Student: The target is the urease accessory protein UreG. Where does the nanobody sit on it?

Target sequence: MEPIKIGVGGPVGAGKTMLVEKLTRHMADEISMAAITNDIYTKEDAKFLMTNGVLPEDRIIGVETGGCPHTAIREDTSMNSAAIEELKKLHPDLDLIFVESGGDNLAATFSPELVDFSIYIIDVAQGEKIPRKGGQGMIKSDLFIINKIDLAPYVHANLDVMASDTKVFRGNKPFIFTNLQDNTGLDEVIDWIKKNVLLTGLK

Starting nanobody: QVQLQESGGGLVQPGGSLRLSCAASGFLSKYNTLRWYRQAPGEEREFVAFITKLIGRTNYADSVKGRFTISRDNGKNTLYLQMNSLKPEDTAVYFCVARDKFDRSSWGQGTQVTVSS

Predicted complex (target, then binder):
Amino acid sequence: MEPIKIGVGGPVGAGKTMLVEKLTRHMADEISMAAITNDIYTKEDAKFLMTNGVLPEDRIIGVETGGCPHTAIREDTSMNSAAIEELKKLHPDLDLIFVESGGDNLAATFSPELVDFSIYIIDVAQGEKIPRKGGQGMIKSDLFIINKIDLAPYVHANLDVMASDTKVFRGNKPFIFTNLQDNTGLDEVIDWIKKNVLLTGLK
Amino acid sequence: QVQLQESGGGLVQPGGSLRLSCAASGFLSKYNTLRWYRQAPGEEREFVAFITKLIGRTNYADSVKGRFTISRDNGKNTLYLQMNSLKPEDTAVYFCVARDKFDRSSWGQGTQVTVSS
């Protein structure tokens, strides 16, 4: 039996680490969890998770990727694979691992050998037209999140336009509008995980 | 806080079977895994088996694998340990344990299992 791995990708500042923190805080009472973060030169995302006290420190591993964080989740997953194996040894009851990528430019995807499912998150502050860029992270992810929807009036973004553009590239694949600071949309993300990740194919 | 009460222990001959039960009351919602441990006289507590709450994934110590089965009742907050093909070395006090997201354990009082001719 293997723990399920969910990759969380997206640009710097979109809310990847906050998403992992919020999901962990709301789900860890019912499922045994761990997190792996990928940072270029520091372990700041791992430190954030530890400081917020959502999990014991030995359930959080920070990976320092150097100058190429996309490689660590795609072409050379050795550091993240080693982190997964360490977590499995320490926590035989582990059911779910989040693997948070370093920031990217909409192009990065997770290797299917590293994660079982992927979530890709962007935010409204990057502009109404960002779904039109059709980045592979957005297109290939199992769930797409458009965060910080409270900023839409201030950046003059029409969420209906963003939704329509998203459907052009994703077809029937799901996406969710969120404001993670106030938990708007968070229940929908949790429901998606429970129904589509935790209920399918687990043994 | 969760409160755990084991039952079903007793005296049994080698090769026999017992089914242990653990009734949970209180705030079991804060615990994501349930476990059985055992302790023989003069020895340290030994892991026997666990089951995870949401997914129901199980694992067993090598010494009991294939002979013991951990399970739970979805609606009744009850954990079970079915023990088959019992051996004298299975003689111990068996404890029910709940673990929370911070890996803190809440222990029951234990039930004695004695396997003897």

Tutor: On a patch of loops and helices rich in acidic residues, including the target's Asp29, Asp93 and Asp95. Numbering is sequential along each chain, with no antibody scheme. All structures and outcomes here are computed, so experiments might show something different.

Student: The starting nanobody is our reference. Its Ile55, in CDR2, rests against target Ile31, Asp95 and Leu202, while its Asp103, in CDR3, pairs with target Arg59 near Asp58 and Asp93. What is your verdict on I55T/D103I?

Tutor: Very unfavourable; predicted binding drops sharply. No reliable pose emerges, but losing both hydrophobic surface and a salt bridge may be responsible.

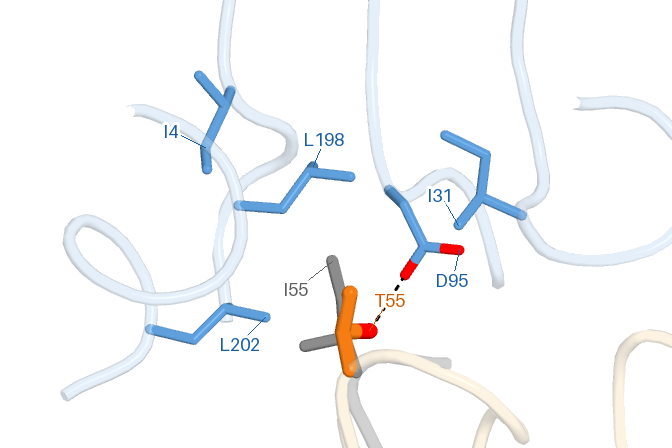
I55T, with the old side chain gray, the new one orange, and target residues including Ile31, Asp95 and Leu202 blue. Dashes in these pictures mark polar contacts in a single prediction; the text follows the consensus of the predictions, so the two can differ.

Student: In CDR2, Phe50 lies on target Pro92 and Asp93. Binder Arg57 touches target Met1, hydrogen-bonds to the backbone from Pro92 to Leu94, and pairs with Asp95. What is the net effect of F50Y/R57Y?

Tutor: A large predicted loss, with no dependable placement. Tyrosine lacks arginine's charge and multiple hydrogen-bond donors, a plausible cause, though either change could contribute.

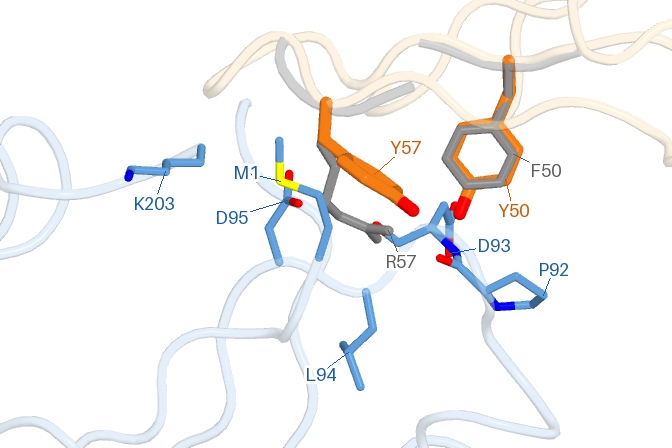
F50Y/R57Y laid onto the reference pose, beside target Pro92, Asp93 and Asp95.

Student: Binder Lys30, in CDR1, grazes target Asp29. Binder Thr52 sits against target Asp93 and hydrogen-bonds to Asp95. What happens with K30E/T52H?

Tutor: Binding is expected to deteriorate greatly, and the pose is uncertain. Glutamate may be repelled by this acidic surface, and histidine may not reproduce threonine's fit.

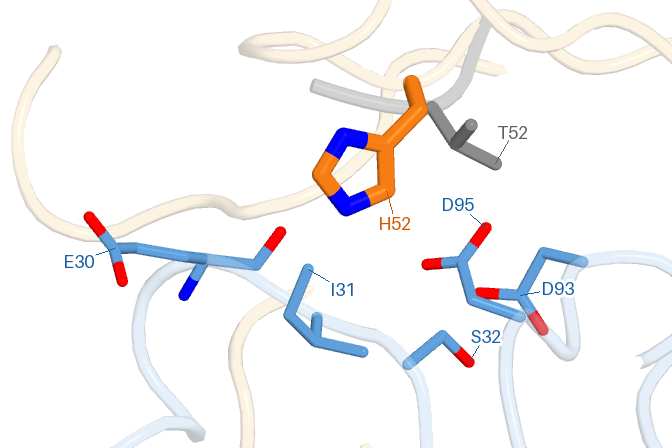
T52H near target Ser32, Asp93 and Asp95.

Student: Binder Phe102, in CDR3, contacts target Gly53, Leu55 and Pro56, and binder Phe50 covers target Pro92 and Asp93. Is binding preserved in F50W/F102Y?

Tutor: No, predicted binding is reduced. Trp50 keeps the same partners, but Tyr102 only skims target Val54 and Pro56. Binder Asp103 gains contact with that proline, while binder Ile55 loses target Ile31 and binder Arg57 loses its bond to the target's Asp93 backbone. The larger rings may shift the nanobody.

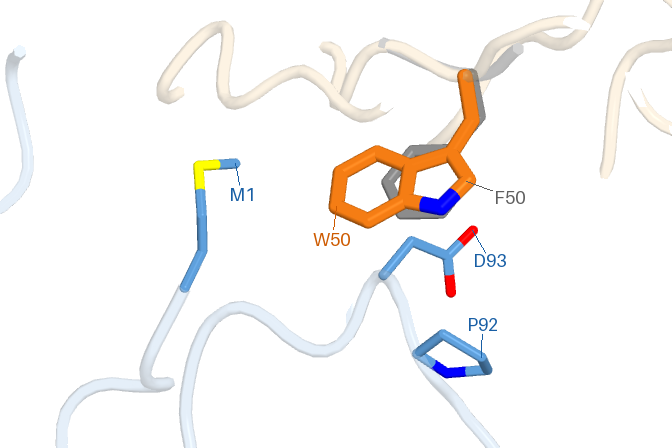
F50W beside target Met1, Pro92 and Asp93.

Student: Binder Asn32, in CDR1, hydrogen-bonds to the target's Ala28 backbone and lies along its Glu30, Ile31 and Ser32. Binder Ile55 meets target Ile31, Asp95 and Leu202. Is N32Y/I55W tighter, looser or the same?

Tutor: Far looser in the prediction, with no convincing pose. The two bulky rings together may need more room than is available.

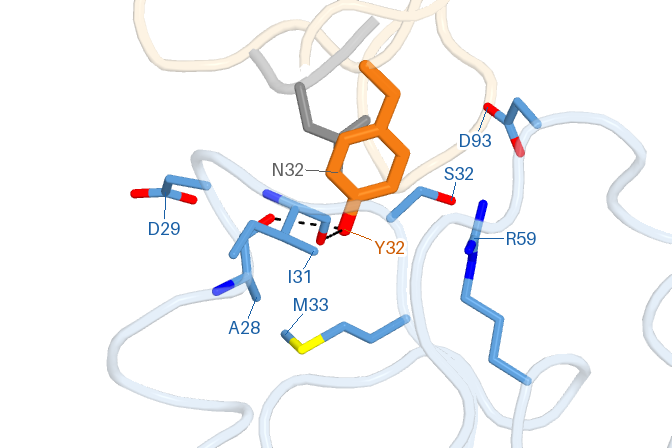
N32Y among target Ala28, Ile31 and Ser32.

Student: Starting from those same contacts, would N32H/I55V make a stronger or weaker binder?

Tutor: Stronger, as modelled, so it becomes the reference. His32 stays along target Glu30, Ile31 and Ser32 without the Ala28 bond. Val55 keeps target Asp95 and Leu202 but leaves Ile31. Binder Lys53 also loses a bond to the target's Asp29 backbone. These contacts don't explain the gain, and neither change can take sole credit.

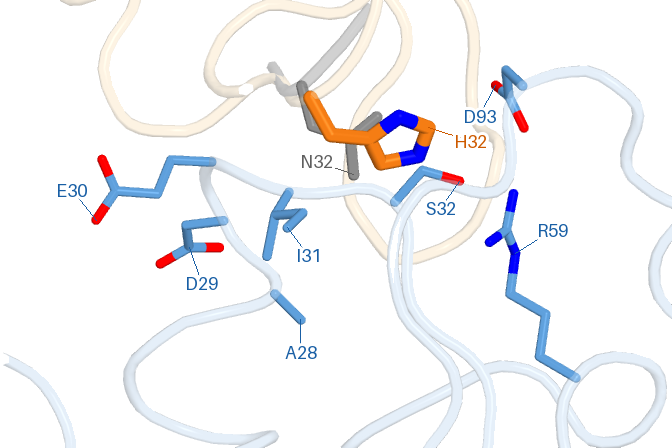
N32H beside target Ala28, Glu30, Ile31 and Ser32.

Student: Binder Thr52 and Arg57 both engage target Asp93 and Asp95. How would you judge T52S/R57Y?

Tutor: Unfavourable; computed binding falls steeply, and no pose is trustworthy. Serine keeps a hydroxyl, but threonine's shape and arginine's charge are gone, and either loss could matter.

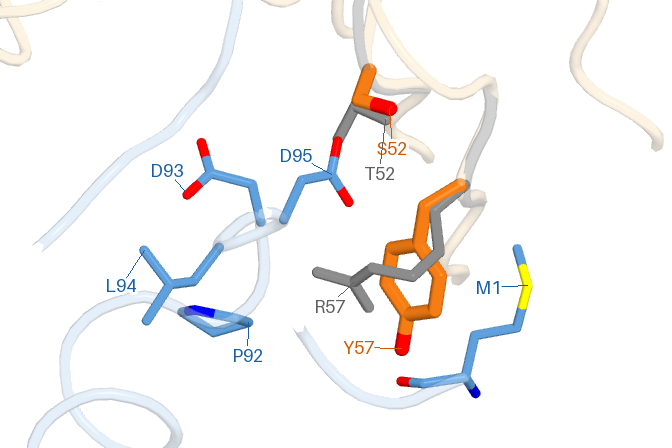
T52S/R57Y laid onto the reference pose, near target Pro92, Asp93 and Asp95.

Student: Binder Leu54 leans on target Ile31, and binder Arg57 holds the target loop from Pro92 to Asp95. What is the net effect of L54Q/R57G?

Tutor: A heavy predicted loss, without a settled pose. Glycine cannot replace arginine's side-chain bonds, and glutamine may suit the hydrophobic contact poorly.

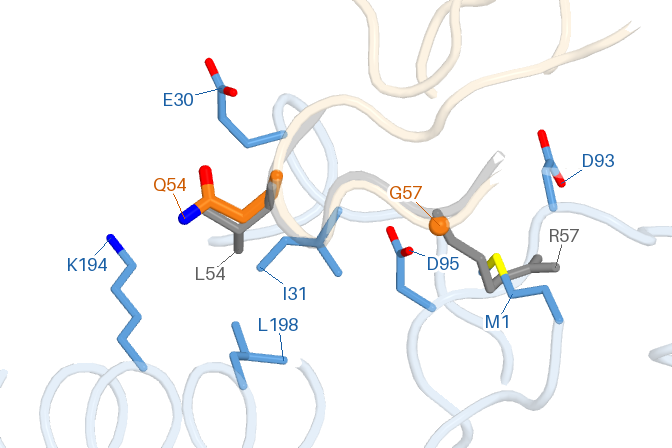
L54Q/R57G with target Ile31, Asp93, Asp95 and Lys194.

Student: In this reference, binder Lys30 rests on target Asp29. What happens with K30G?

Tutor: Predicted binding stays about level, so the reference stands. Glycine hardly reaches that aspartate, suggesting the lysine's contact adds little.

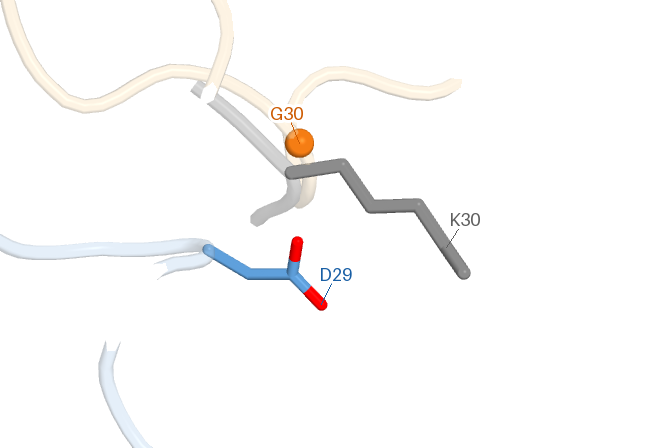
K30G next to target Asp29.

Student: Binder Ser105, in CDR3, has no consistent target contact. Is binding preserved with S105N?

Tutor: Yes, essentially preserved in the prediction, and the change isn't kept. Asn105 also makes no lasting contact. Elsewhere, binder His32 gains a backbone hydrogen bond with target Asp29, while binder Asp103 approaches the like-charged target Asp93.

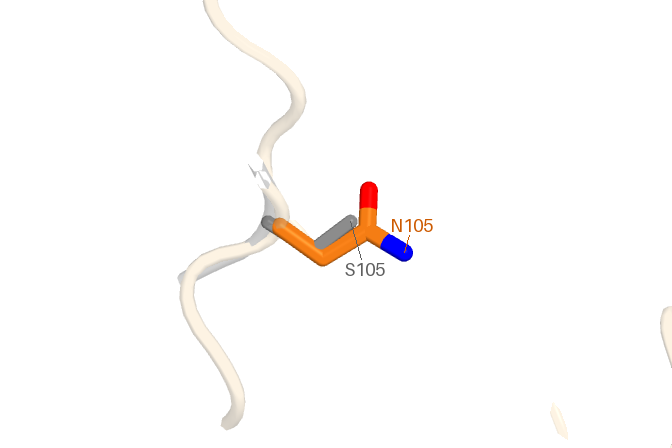
S105N, with no target residue close enough to draw.

Student: Binder His32 lies along target Glu30, Ile31 and Ser32, while binder Phe102 now just brushes target Gly53 through Pro56. H32S/F102Y: tighter, looser or the same?

Tutor: Much looser, as computed. The new serine retains only target Ile31, and Tyr102 makes glancing contact. Reduced packing in CDR1 could contribute, despite a new salt bridge from binder Lys30 to target Asp29, but F102Y may share the blame.

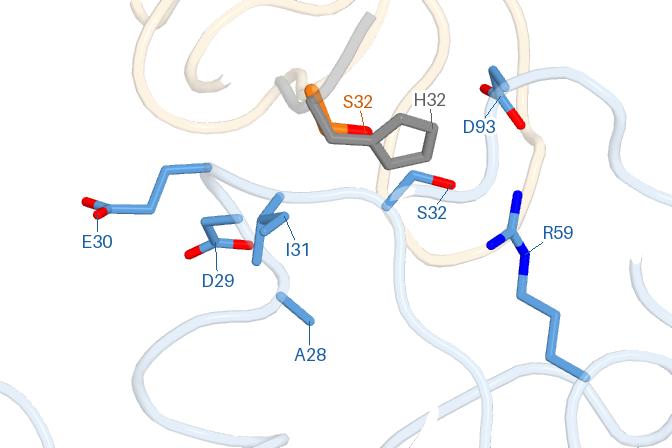
H32S facing target Glu30, Ile31 and Ser32.

Student: Binder Thr52 nestles against target Asp93 and hydrogen-bonds to Asp95. Would T52Y alone be stronger or weaker?

Tutor: Far weaker by prediction, with no reliable pose. This position probably needs threonine's particular combination of shape and hydroxyl, which also fits the designs containing histidine or serine there.

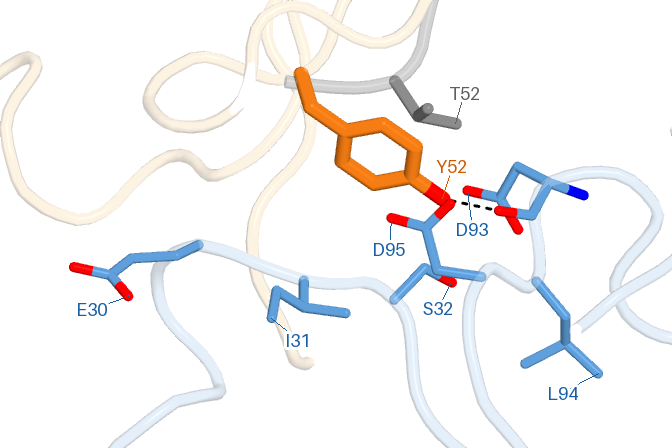
T52Y amid target Ile31, Ser32, Asp93 and Asp95.

Student: Binder Lys101, in CDR3, touches target Ala28 and forms a salt bridge with Asp29. What is your verdict on K101R?

Tutor: Favourable; predicted binding goes up, and this becomes the reference. Arg101 keeps those contacts, lies against target Arg25, and hydrogen-bonds to the backbone of target Thr24, Arg25 and Val54. Its broad guanidinium group probably reaches carbonyls that lysine's single amine cannot span.

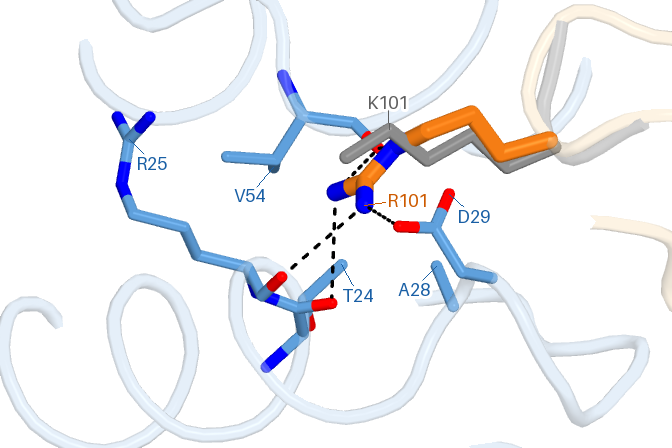
K101R with target Thr24, Arg25, Ala28, Asp29 and Val54.

Student: Binder Arg101 has that network, and binder Arg35 pairs with target Asp93. What is the net effect of R35K/R101V?

Tutor: A large loss in modelled binding. Val101 touches only target Ala28, and Lys35 scarcely reaches target Asp93 despite keeping its charge. The missing salt bridges and backbone bonds are the likely cost.

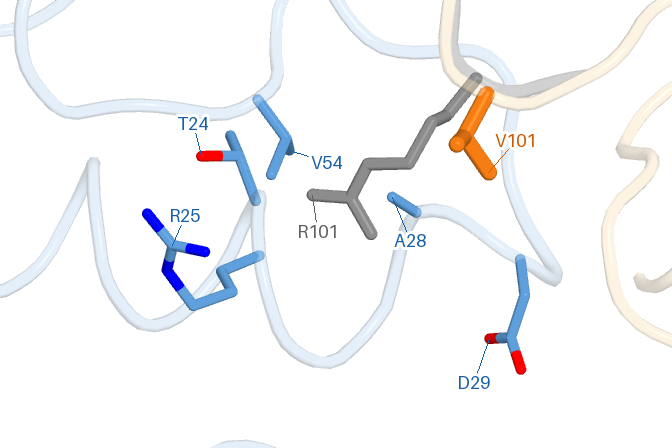
R101V near target Thr24, Arg25, Ala28, Asp29 and Val54.

Student: Binder Thr33 now hydrogen-bonds to target Asp93, and binder Phe50 still covers target Pro92 and Asp93. What happens with T33V/F50V?

Tutor: Binding is predicted to deteriorate badly. Both valines touch the same partners, but Val33 cannot make the hydrogen bond and Val50 offers less surface. Some contacts appear elsewhere, yet CDR1 loses others with target Asp29 and Ile31, suggesting a poorer overall fit.

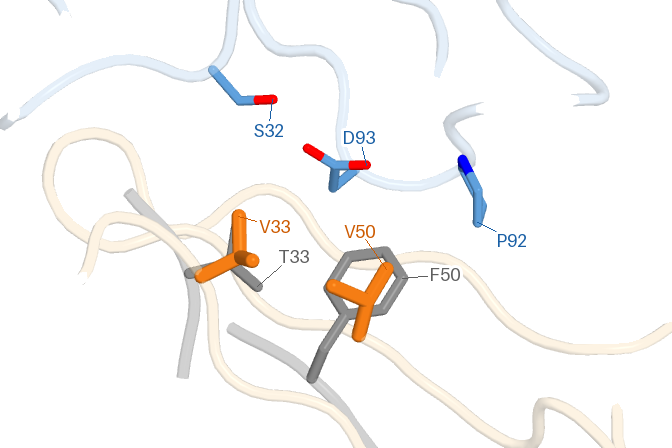
T33V/F50V beside target Ser32, Pro92 and Asp93.

Student: Which design comes out best?

Tutor: The one carrying N32H/I55V/K101R. It is predicted to bind better than the starting nanobody, and its interface is confidently modelled.

Final sequence: QVQLQESGGGLVQPGGSLRLSCAASGFLSKYHTLRWYRQAPGEEREFVAFITKLVGRTNYADSVKGRFTISRDNGKNTLYLQMNSLKPEDTAVYFCVARDRFDRSSWGQGTQVTVSS

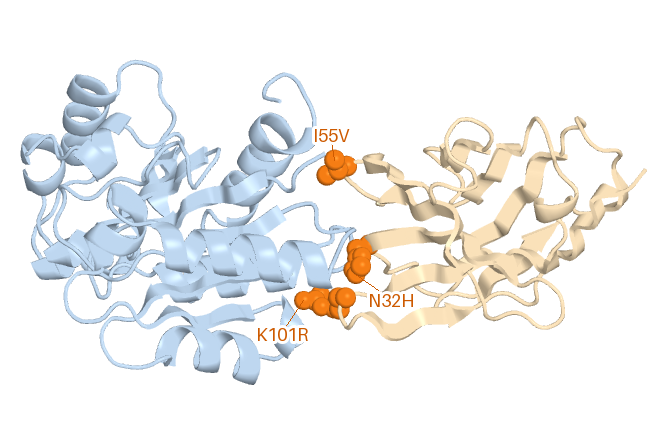
The whole final complex, with the target pale blue, the binder pale orange and the N32H/I55V/K101R side chains as orange spheres.

Student: So what does this target want from a binder?

Tutor: The predictions favour arginines facing its aspartates, especially where they also reach backbone. Binder Arg101 pairs with target Asp29, binder Arg57 with target Asp95, and binder Arg35 with target Asp93. Only Arg101 has its benefit isolated by a single change.

They also favour compact hydrogen-bonding residues at binder Thr33 and Thr52, phenylalanine at position 50 over target Pro92, and His32 together with Val55, with Leu54 supplying hydrophobic contact. Binder positions 30 and 105 tolerate the single changes tried.

What they disfavour most directly is tyrosine at binder position 52. Paired changes also argue against removing those arginines, combining large aromatics at 32 and 55, putting tyrosine at 102, or giving up the salt bridge between binder Asp103 and target Arg59.